Editing a nanobody against a Rhizobium cupin protein

The target is a cupin domain-containing protein from Rhizobium leguminosarum, possibly just one domain of it.

Target sequence: MATALKVELASLRQGDGLTAAFEGRAHEAPVSFFEVDMKEGGSVPLHRHPYAELWIVADGEVAFTVDGESGPARIGEVVIVPAGIAHCFQNTGRGRLQMTCIHASDTFITEWL

Starting nanobody: QVQLVESGGGLVQAGGSLTLSCVASGRTFSIKEMGWFRQAPGKEREFVAAIIWSSGKTNYADSVKGRFTISRDDAKNTVYLQMNSLKPEETAVYYCAADLFGLGIRSFEDDNYWGQGTQVTVSS

Computed backbone of the complex, before any changes:
């Protein structure tokens, strides 16, 4: 019997989409994450969380705005969004953006602005 | 999983009104946002209206503001689209969509659950 617990990413998707959502509360884990898979030109509008968020780009390029400051991020970079700070992003690369978004909370809490 | 079934489409004269309905079933307690999109022949699917389930906050495409109203019935797991003063260019298949993740129904369209669509035809 394995001592580790495993969850299939495919079981964490909705519809026919490729983005997966993991809320740690269901697994007694103190973090949550999205495995983002976003089409070219896709974007998420301005919002904030009561906790910090980290973005790890696995493939593609993202343009972010964090606290009103804009910049790109690409493979090998981590974007750090402090708790309470307004942010948004867009897939500015060619092809799909693949990015892990880690939320320092066991559940997703989002305030759309 | 969530299943979405639209109804209420049909033929209407320009200037007329229709009400569309979308009934959700399955894991409906997880729904964060529902809305309507439409696709005219030969065109890209476009956003029409959405409602955030918990707050009731609504959002509309500019082209329909003041004429269309989205609403919900929590007890029936149903979202409605009241369409008034319909124009011929609003002839399209109207699709219901649901987002269980809270990602934004417009932001991750491909990740929504989708209904089969209901045809609306506005004659001149």
């Amino acid at each position: 019997m394995a001592t580790a617990l495993k969850v299939e990413l495919a079981s964490l998707r909705q519809g026919d989409g490729l983005t997966a959502a993991f809320e740690g509360r269901a697994h007694e884990a103190p973090v949550s994450f999205f495995e983002v898979d976003m089409k070219e030109g896709g974007s998420v509008p301005l919002h904030r969380h009561p906790y910090a968020e980290l973005w790890i780009v696995a493939d593609g390029e993202v343009a972010f705005t964090v606290d009103g400051e804009s910049g790109p991020a690409r493979i090998g970079e981590v974007v750090i969004v402090p708790a309470g700070i307004a942010h948004c992003f867009q897939n500015t690369g060619r092809g799909r953006l693949q990015m892990t978004c880690i939320h320092a909370s066991d559940t997703f809490i989002t305030e759309w602005l | 999983q969530v299943q979405l079934v639209e109804s209420g489409g049909g033929l209407v004269q320009a200037g007329g009104s229709l009400t569309l309905s979308c009934v959700a079933s399955g894991r409906t307690f997880s729904i964060k946002e529902m809305g309507w999109f439409r696709q005219a022949p030969g065109k890209e699917r476009e956003f029409v209206a959405a409602i955030i389930w918990s707050s009731g906050k609504t959002n509309y495409a500019d082209s329909v503001k003041g004429r269309f109203t989205i609403s919900r019935d929590d007890a029936k797991n149903t979202v409605y689209l009241q369409m008034n003063s319909l124009k011929p260019e609003e002839t399209a298949v109207y699709y219901c969509a649901a987002d269980l993740f809270g990602l934004g129904i417009r932001s991750f369209e491909d990740d929504n659950y989708w209904g089969q669509g209901t045809q609306v035809t506005v004659s001149s």

The site combines target loops around Gln14 and Thr19 with strands carrying Phe34, Val36, Met38 and Val44, and the nanobody meets it through CDR3. Numbering is sequential along each chain, and residues are the nanobody's unless marked as the target's. All structures and binding outcomes here are computer predictions, not measurements. Each design is built on the baseline, the best so far, and compared with it.

We begin with tyrosine in place of Phe108, which rests on target Val36, Met38 and Val44, and proline in place of Asp111, which hydrogen-bonds to target Gln14 and Thr19. Together, these appear to disfavor binding strongly in the model. No reliable pose emerges. Proline removes a backbone NH and tyrosine brings a hydroxyl to a greasy patch, so either could be responsible.

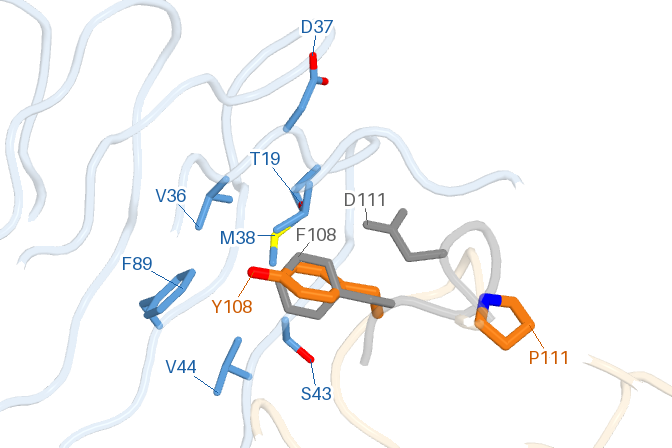
Tyrosine at 108 and proline at 111 near target Thr19, Val36, Met38 and Val44, with old side chains gray, new ones orange and the target blue. Dashes in these pictures mark polar contacts in a single prediction; only those that persist from model to model count as bonds in the text.

Next comes aspartate in place of Ser55, a CDR2 residue without lasting target contact. The predicted grip neither tightens nor loosens. Aspartate also stays clear of the target, and small shifts elsewhere bring no net gain.

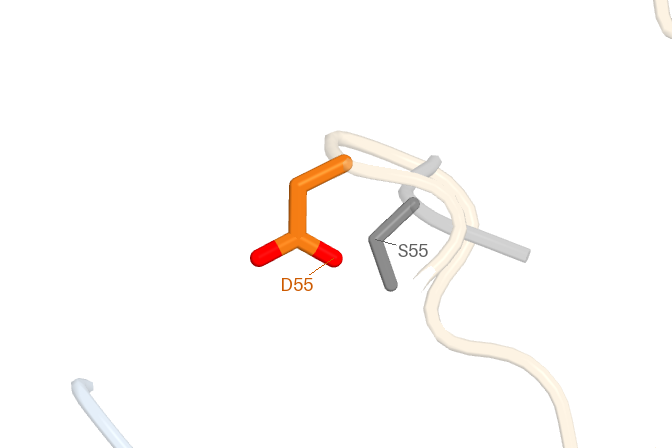
Aspartate in place of Ser55, with no target residue close enough to draw.

Another design puts glycine in place of that same Ser55 and glutamine in place of Phe101, which lies against target Arg13, Gln14, Ala20, Ala21 and Phe34. The model estimates little change in binding. Gly55 makes no steady contact, while Gln101 hydrogen-bonds to the backbone of target Leu12, perhaps offsetting the lost ring.

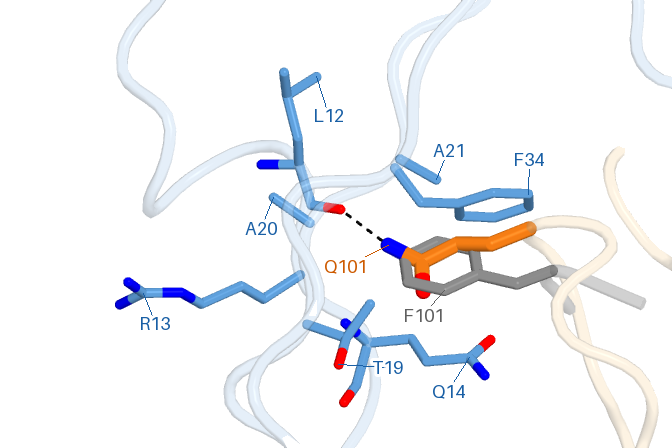
Glutamine in place of Phe101 beside target Leu12, Arg13, Gln14 and Ala21.

Ala98 only grazes target Gln14. With glycine in place of Ala98, recognition is expected to continue unaltered. Glycine grazes the same residue, so the methyl group seems to contribute little.

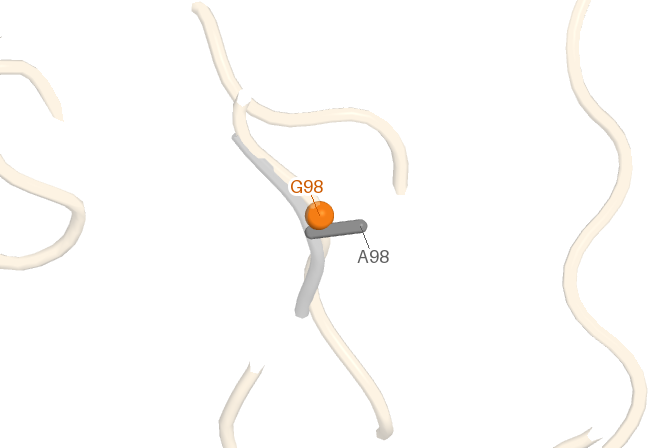
Glycine in place of Ala98, with no target residue within drawing range.

Now take phenylalanine in place of Leu100, whose backbone bonds to target Gln14, and isoleucine in place of Gly104, which brushes target Trp112. Predicted binding is weaker than for the baseline. The backbone bond survives and Ile104 reaches target Phe34, but Phe101 loses target Ala20. The extra bulk may unsettle the loop.

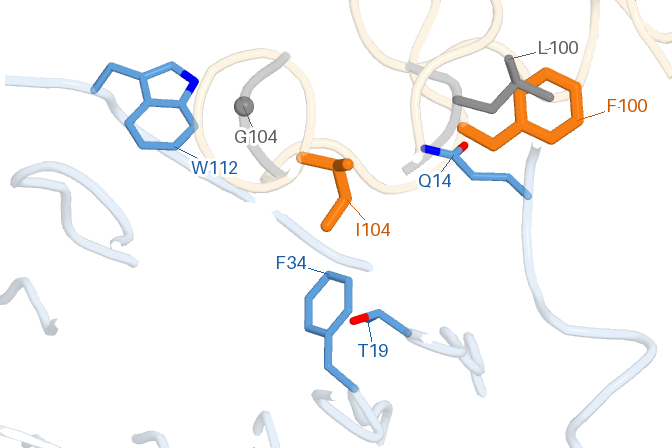
Phenylalanine at 100 and isoleucine at 104 near target Gln14, Phe34 and Trp112.

Then there is threonine in place of Asp111, which touches target Gly17 besides bonding to Gln14 and Thr19. This variant is predicted to bind worse. Only its backbone bond to target Gln14 remains, suggesting that threonine cannot match the carboxylate as a hydrogen-bond acceptor along this loop.

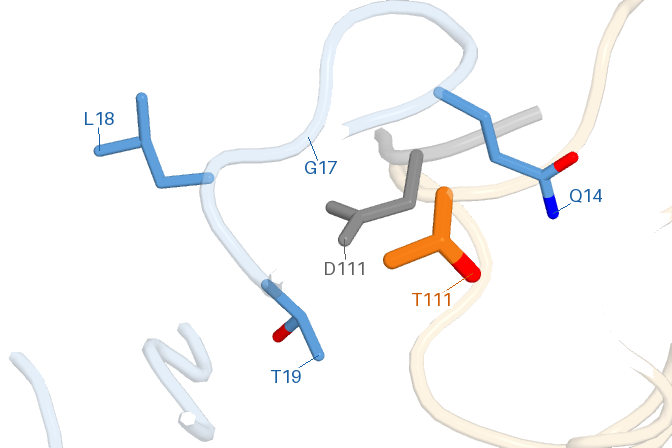
Threonine in place of Asp111 beside target Gln14, Gly17 and Thr19.

Glutamine in place of Phe101, the ring lying between target Arg13 and Phe34, now comes with alanine in place of Asn112, which skims target Gln14 and Gly15. The pair appears to favor binding in the model and becomes the baseline. Gln101 bonds to the backbone of target Leu12 and Thr19, while Lys32 and Asp110 gain salt bridges to target Glu23 and Lys39. Both bridges also appeared in designs that did not improve, and the earlier Gln101 pairing was neutral, so the cause is uncertain.

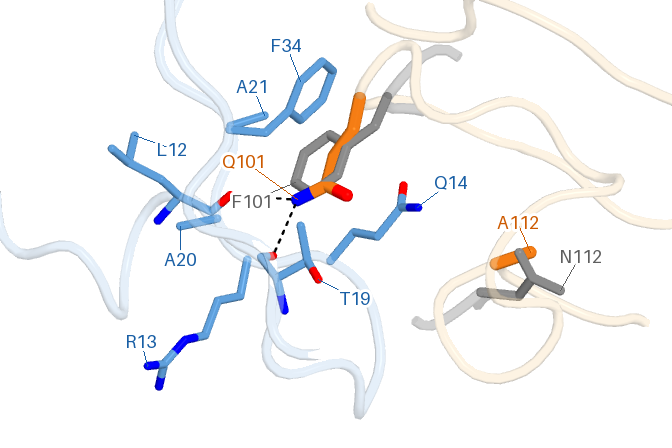
Glutamine at 101 and alanine at 112, with target Leu12, Gln14, Thr19 and Ala21.

From there, try tyrosine in place of Gln101, with its bonds to the target backbone, and phenylalanine in place of Leu103, which sits on target Thr19 and Phe34. The modelled grip loosens. Both rings find packing, but the bonds from 101 vanish, as does one from Tyr113 to target Gly15. The rings may be competing for space around target Gln14 and Ala21.

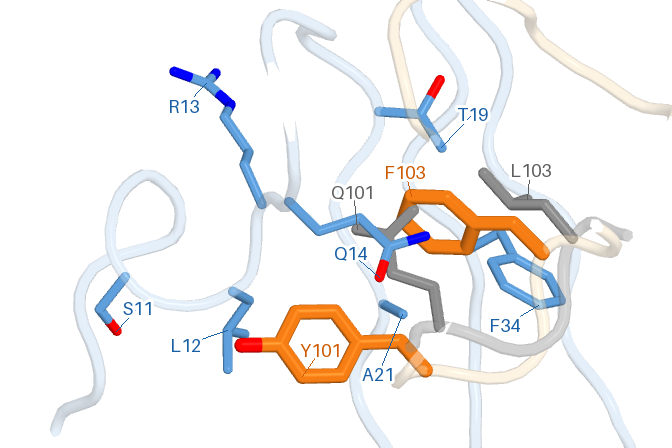
Tyrosine at 101 and phenylalanine at 103 near target Gln14, Thr19, Ala21 and Phe34.

Consider phenylalanine in place of Ser107, which leans on target Val44. The model estimates that this diminishes binding. The ring settles on target Pro45 and Trp112 instead, and Asp110 loses its salt bridge to target Lys39. A rigid ring here may pull the loop out of position.

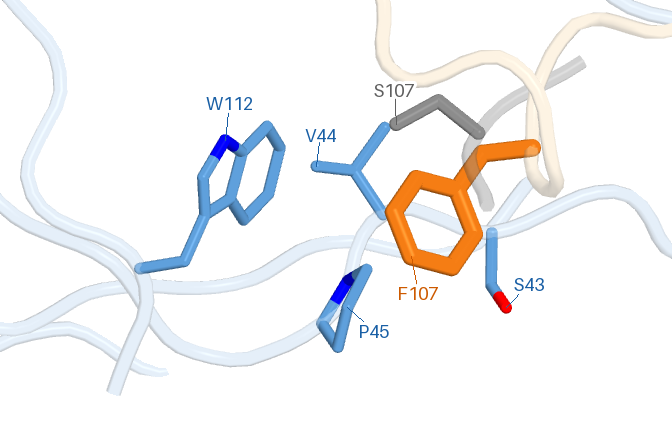
Phenylalanine in place of Ser107 near target Val44, Pro45 and Trp112.

Glu109 has no persistent partner on the target. Should glycine go in place of Glu109, recognition is predicted to stay much the same. Glycine finds no partner either, so this charge looks dispensable.

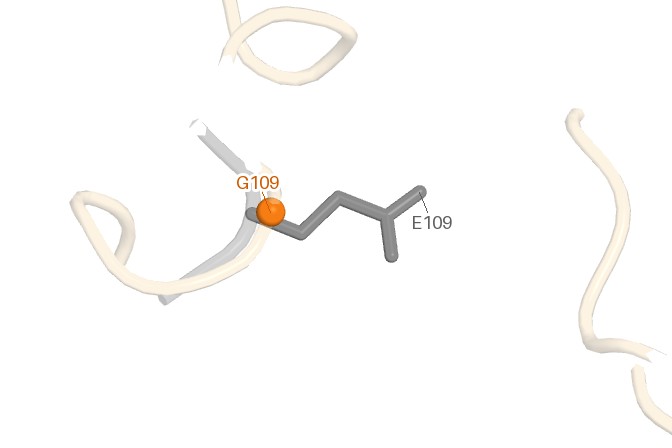
Glycine in place of Glu109, with no target residue near enough to show.

The following design has proline in place of Gly102, in slight contact with target Phe34, Thr110 and Trp112, and valine in place of Phe108, the ring on the hydrophobic strands. Computed binding is far weaker than for the baseline, with no dependable pose. Proline restricts the backbone and valine has much less reach, and either might undo the fit.

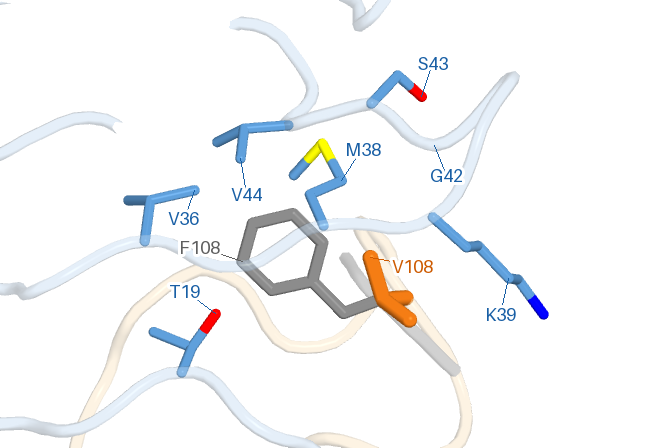
Valine in place of Phe108 facing target Val36, Met38 and Val44.

Next is glutamine in place of Ala112, at the fringe of target Gln14. The variant is predicted to bind about as well. The longer side chain still hardly meets that residue, which suggests a tolerant position.

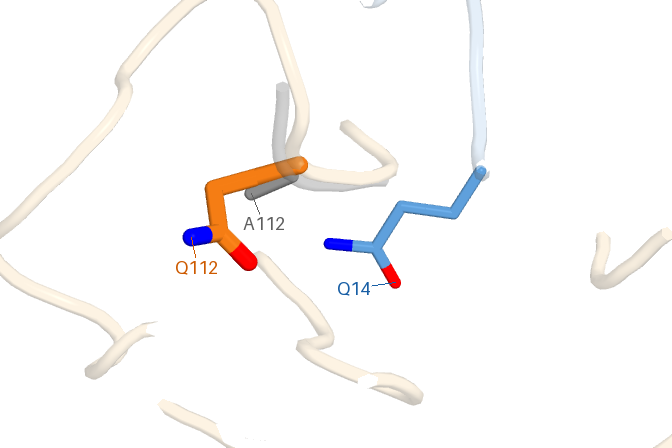
Glutamine in place of Ala112 beside target Gln14.

Phenylalanine in place of Ser107, against target Val44, is now joined by arginine in place of Phe108, against target Val36, Met38 and Val44. The combination appears to disfavor predicted binding heavily. Phe107 sits as it did alone, while Arg108 abandons the hydrophobic patch for target Thr19. Since Phe107 alone cost less, swapping the ring at 108 for a charge probably adds the damage.

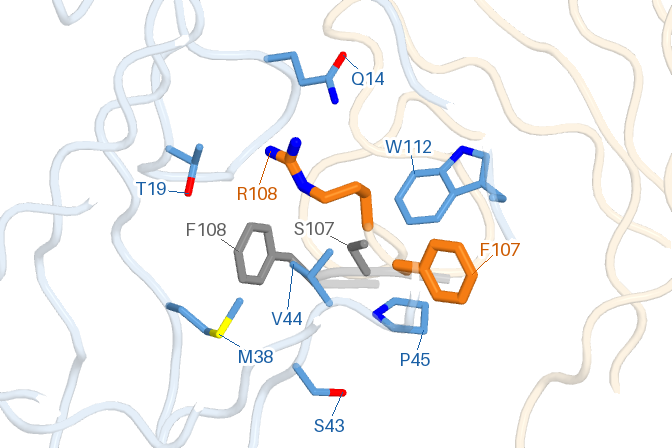
Phenylalanine at 107 and arginine at 108 near target Thr19, Met38, Val44 and Trp112.

Another pairing is leucine in place of Arg106, which brushes target Ser43 and Pro45, and valine in place of Asp111, bonded to target Gln14 and Thr19. The predicted grip loosens sharply, and no credible pose is found. Valine's side chain cannot hydrogen-bond, which fits the threonine result, though Leu106 may share the blame.

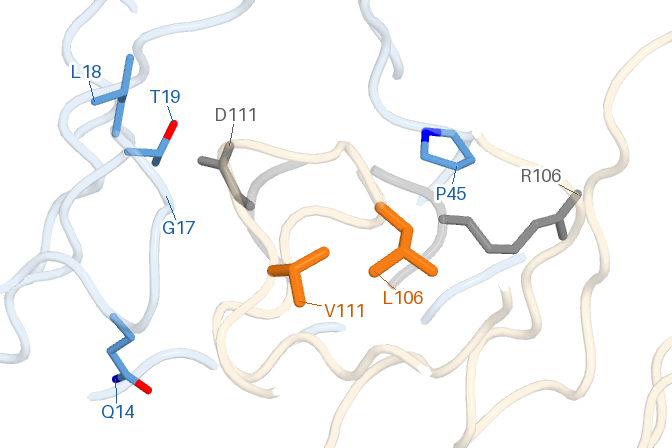
Leucine at 106 and valine at 111 near target Gln14, Thr19 and Pro45.

Now comes alanine in place of Gln101, which bonds to the backbone of target Leu12 and Thr19. The model estimates that this boosts binding, and it becomes the baseline. Ala101 contacts target Gln14, including through a backbone hydrogen bond, and Leu103 spreads onto target Gln14, Ala20 and Ala21. The small side chain seems to make room for its neighbor.

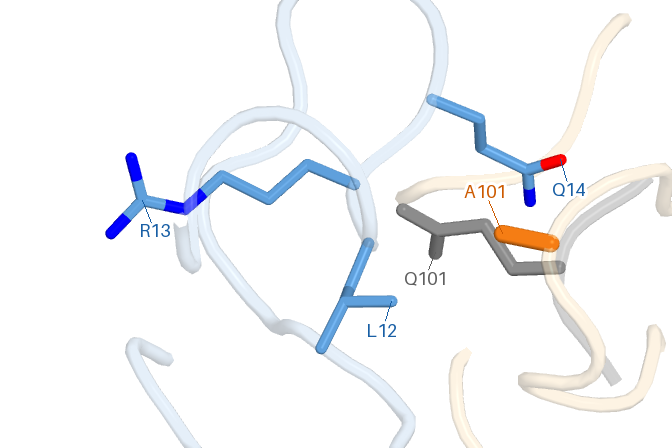
Alanine in place of Gln101 near target Leu12, Arg13 and Gln14, with the old binder laid onto the new pose.

On this baseline, Lys32 in CDR1 has no steady contact and Ser107 touches target Trp112. With arginine in place of Lys32 and methionine in place of Ser107, recognition is expected to improve, and both edits carry forward. Arg32 forms a salt bridge with target Glu23, and Met107 nestles among target Val44, His47, Thr110 and Trp112, although Asp111 loses its bond to target Thr19. Arginine's reach and methionine's flexibility could both help, but neither is tested alone.

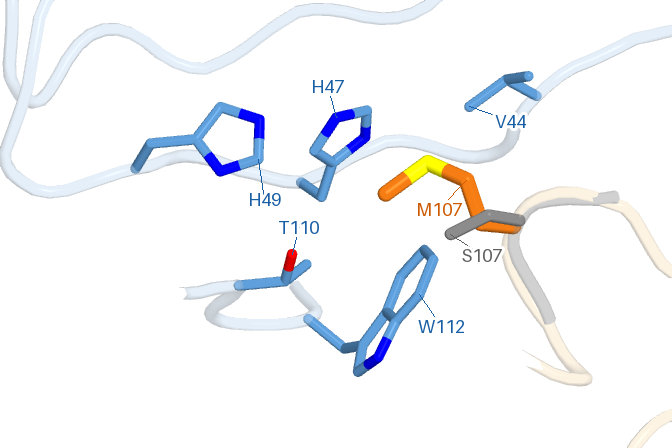
Methionine in place of Ser107 among target Val44, His47, Thr110 and Trp112.

Then take phenylalanine in place of Leu103, spread from target Gln14 to Phe34, and tyrosine in place of Met107, in the pocket by target His47. Modelled binding is much weaker than for the baseline. Phe103 loses target Gln14, yet Tyr107 adds hydrogen bonds to target His47 and His49. The contacts do not explain so large a drop, though rings at either position also featured in earlier setbacks.

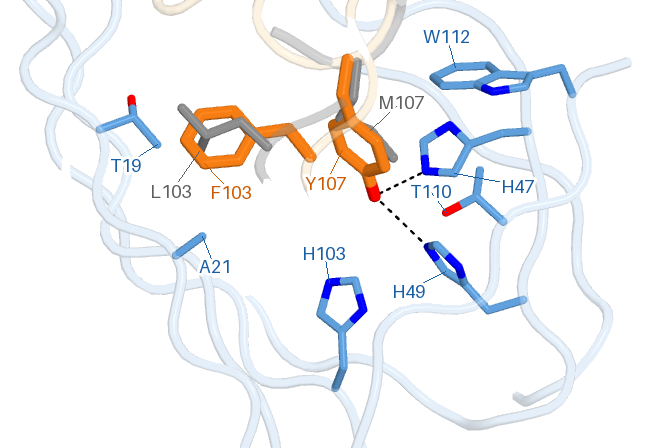
Phenylalanine at 103 and tyrosine at 107 near target Thr19, Ala21, His47 and His49.

Next are lysine in place of Leu100, whose backbone bonds to target Gln14, and asparagine in place of Asp110, salt-bridged to target Lys39. The variant is predicted to bind far worse and yields no trustworthy pose. Neutral asparagine cannot keep the salt bridge, but the new charge at 100 could matter too.

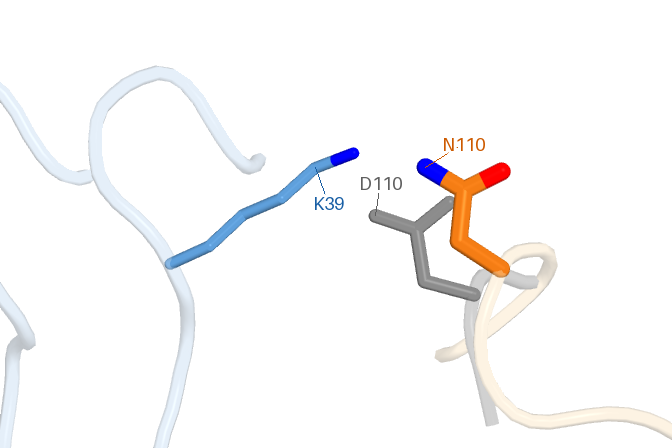
Asparagine in place of Asp110 by target Lys39, with the variant laid onto the earlier design's pose.

Now consider tryptophan in place of Ala101, beside target Gln14, and tryptophan in place of Phe108, which covers target Thr19, Phe34, Val36, Met38 and Val44. In the model, these appear to disfavor binding greatly. Trp101 packs widely, but Leu103 loses target Gln14, Thr19 and Ala20, and Trp108 misses target Met38. The large rings probably displace packing that already fitted.

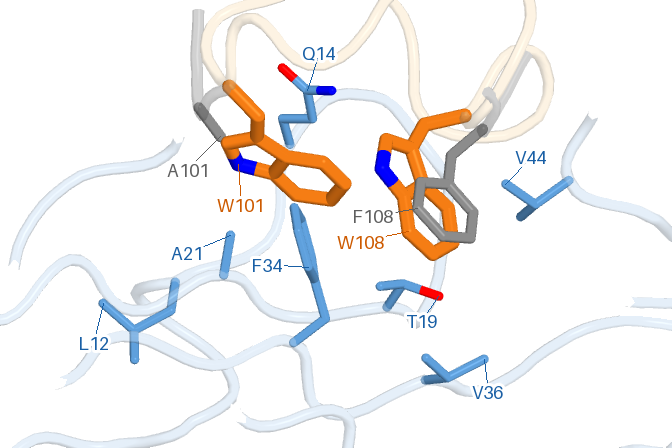
Tryptophans at 101 and 108 near target Gln14, Thr19, Phe34 and Val36, with the old binder laid onto the new pose.

The best design overall carries Arg32, Ala101, Met107 and Ala112. It is predicted to bind far better than the start, with a confidently modelled interface.

Final sequence: QVQLVESGGGLVQAGGSLTLSCVASGRTFSIREMGWFRQAPGKEREFVAAIIWSSGKTNYADSVKGRFTISRDDAKNTVYLQMNSLKPEETAVYYCAADLAGLGIRMFEDDAYWGQGTQVTVSS

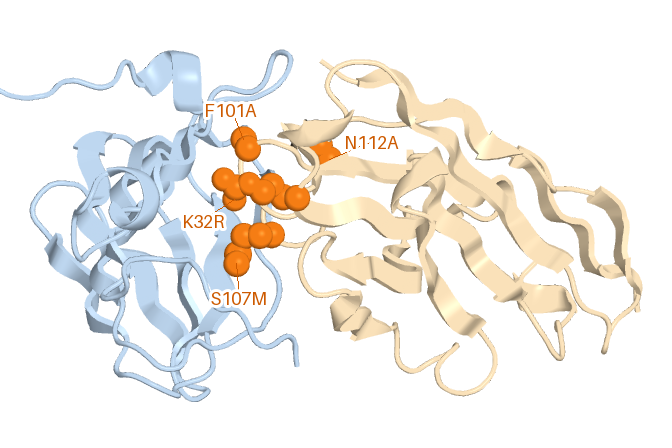
The final complex, with the target pale blue, the nanobody pale orange and side chains that differ from the start as orange spheres.

For this target, the predictions favor a CDR3 that holds target Gln14 through Asp99 and the backbones of 100, 101 and 111, with Tyr113 against target Gly15. They favor a small residue at 101, leucine at 103 over target Ala20, Ala21 and Phe34, flexible methionine at 107 by target His47 and Trp112, and phenylalanine at 108 on target Val36, Met38 and Val44. Arg32 and Asp110 supply charges opposite target Glu23 and Lys39, and aspartate is the preferred residue at 111. Positions 55, 98, 109 and 112 tolerate the changes tried.

The predictions argue against adding rings at 101, 103 or 107, putting proline at 102 or 111, and replacing Phe108 or Asp111, though much of that evidence comes from paired edits. Extra contacts seem to help only when the rest of the loop stays seated.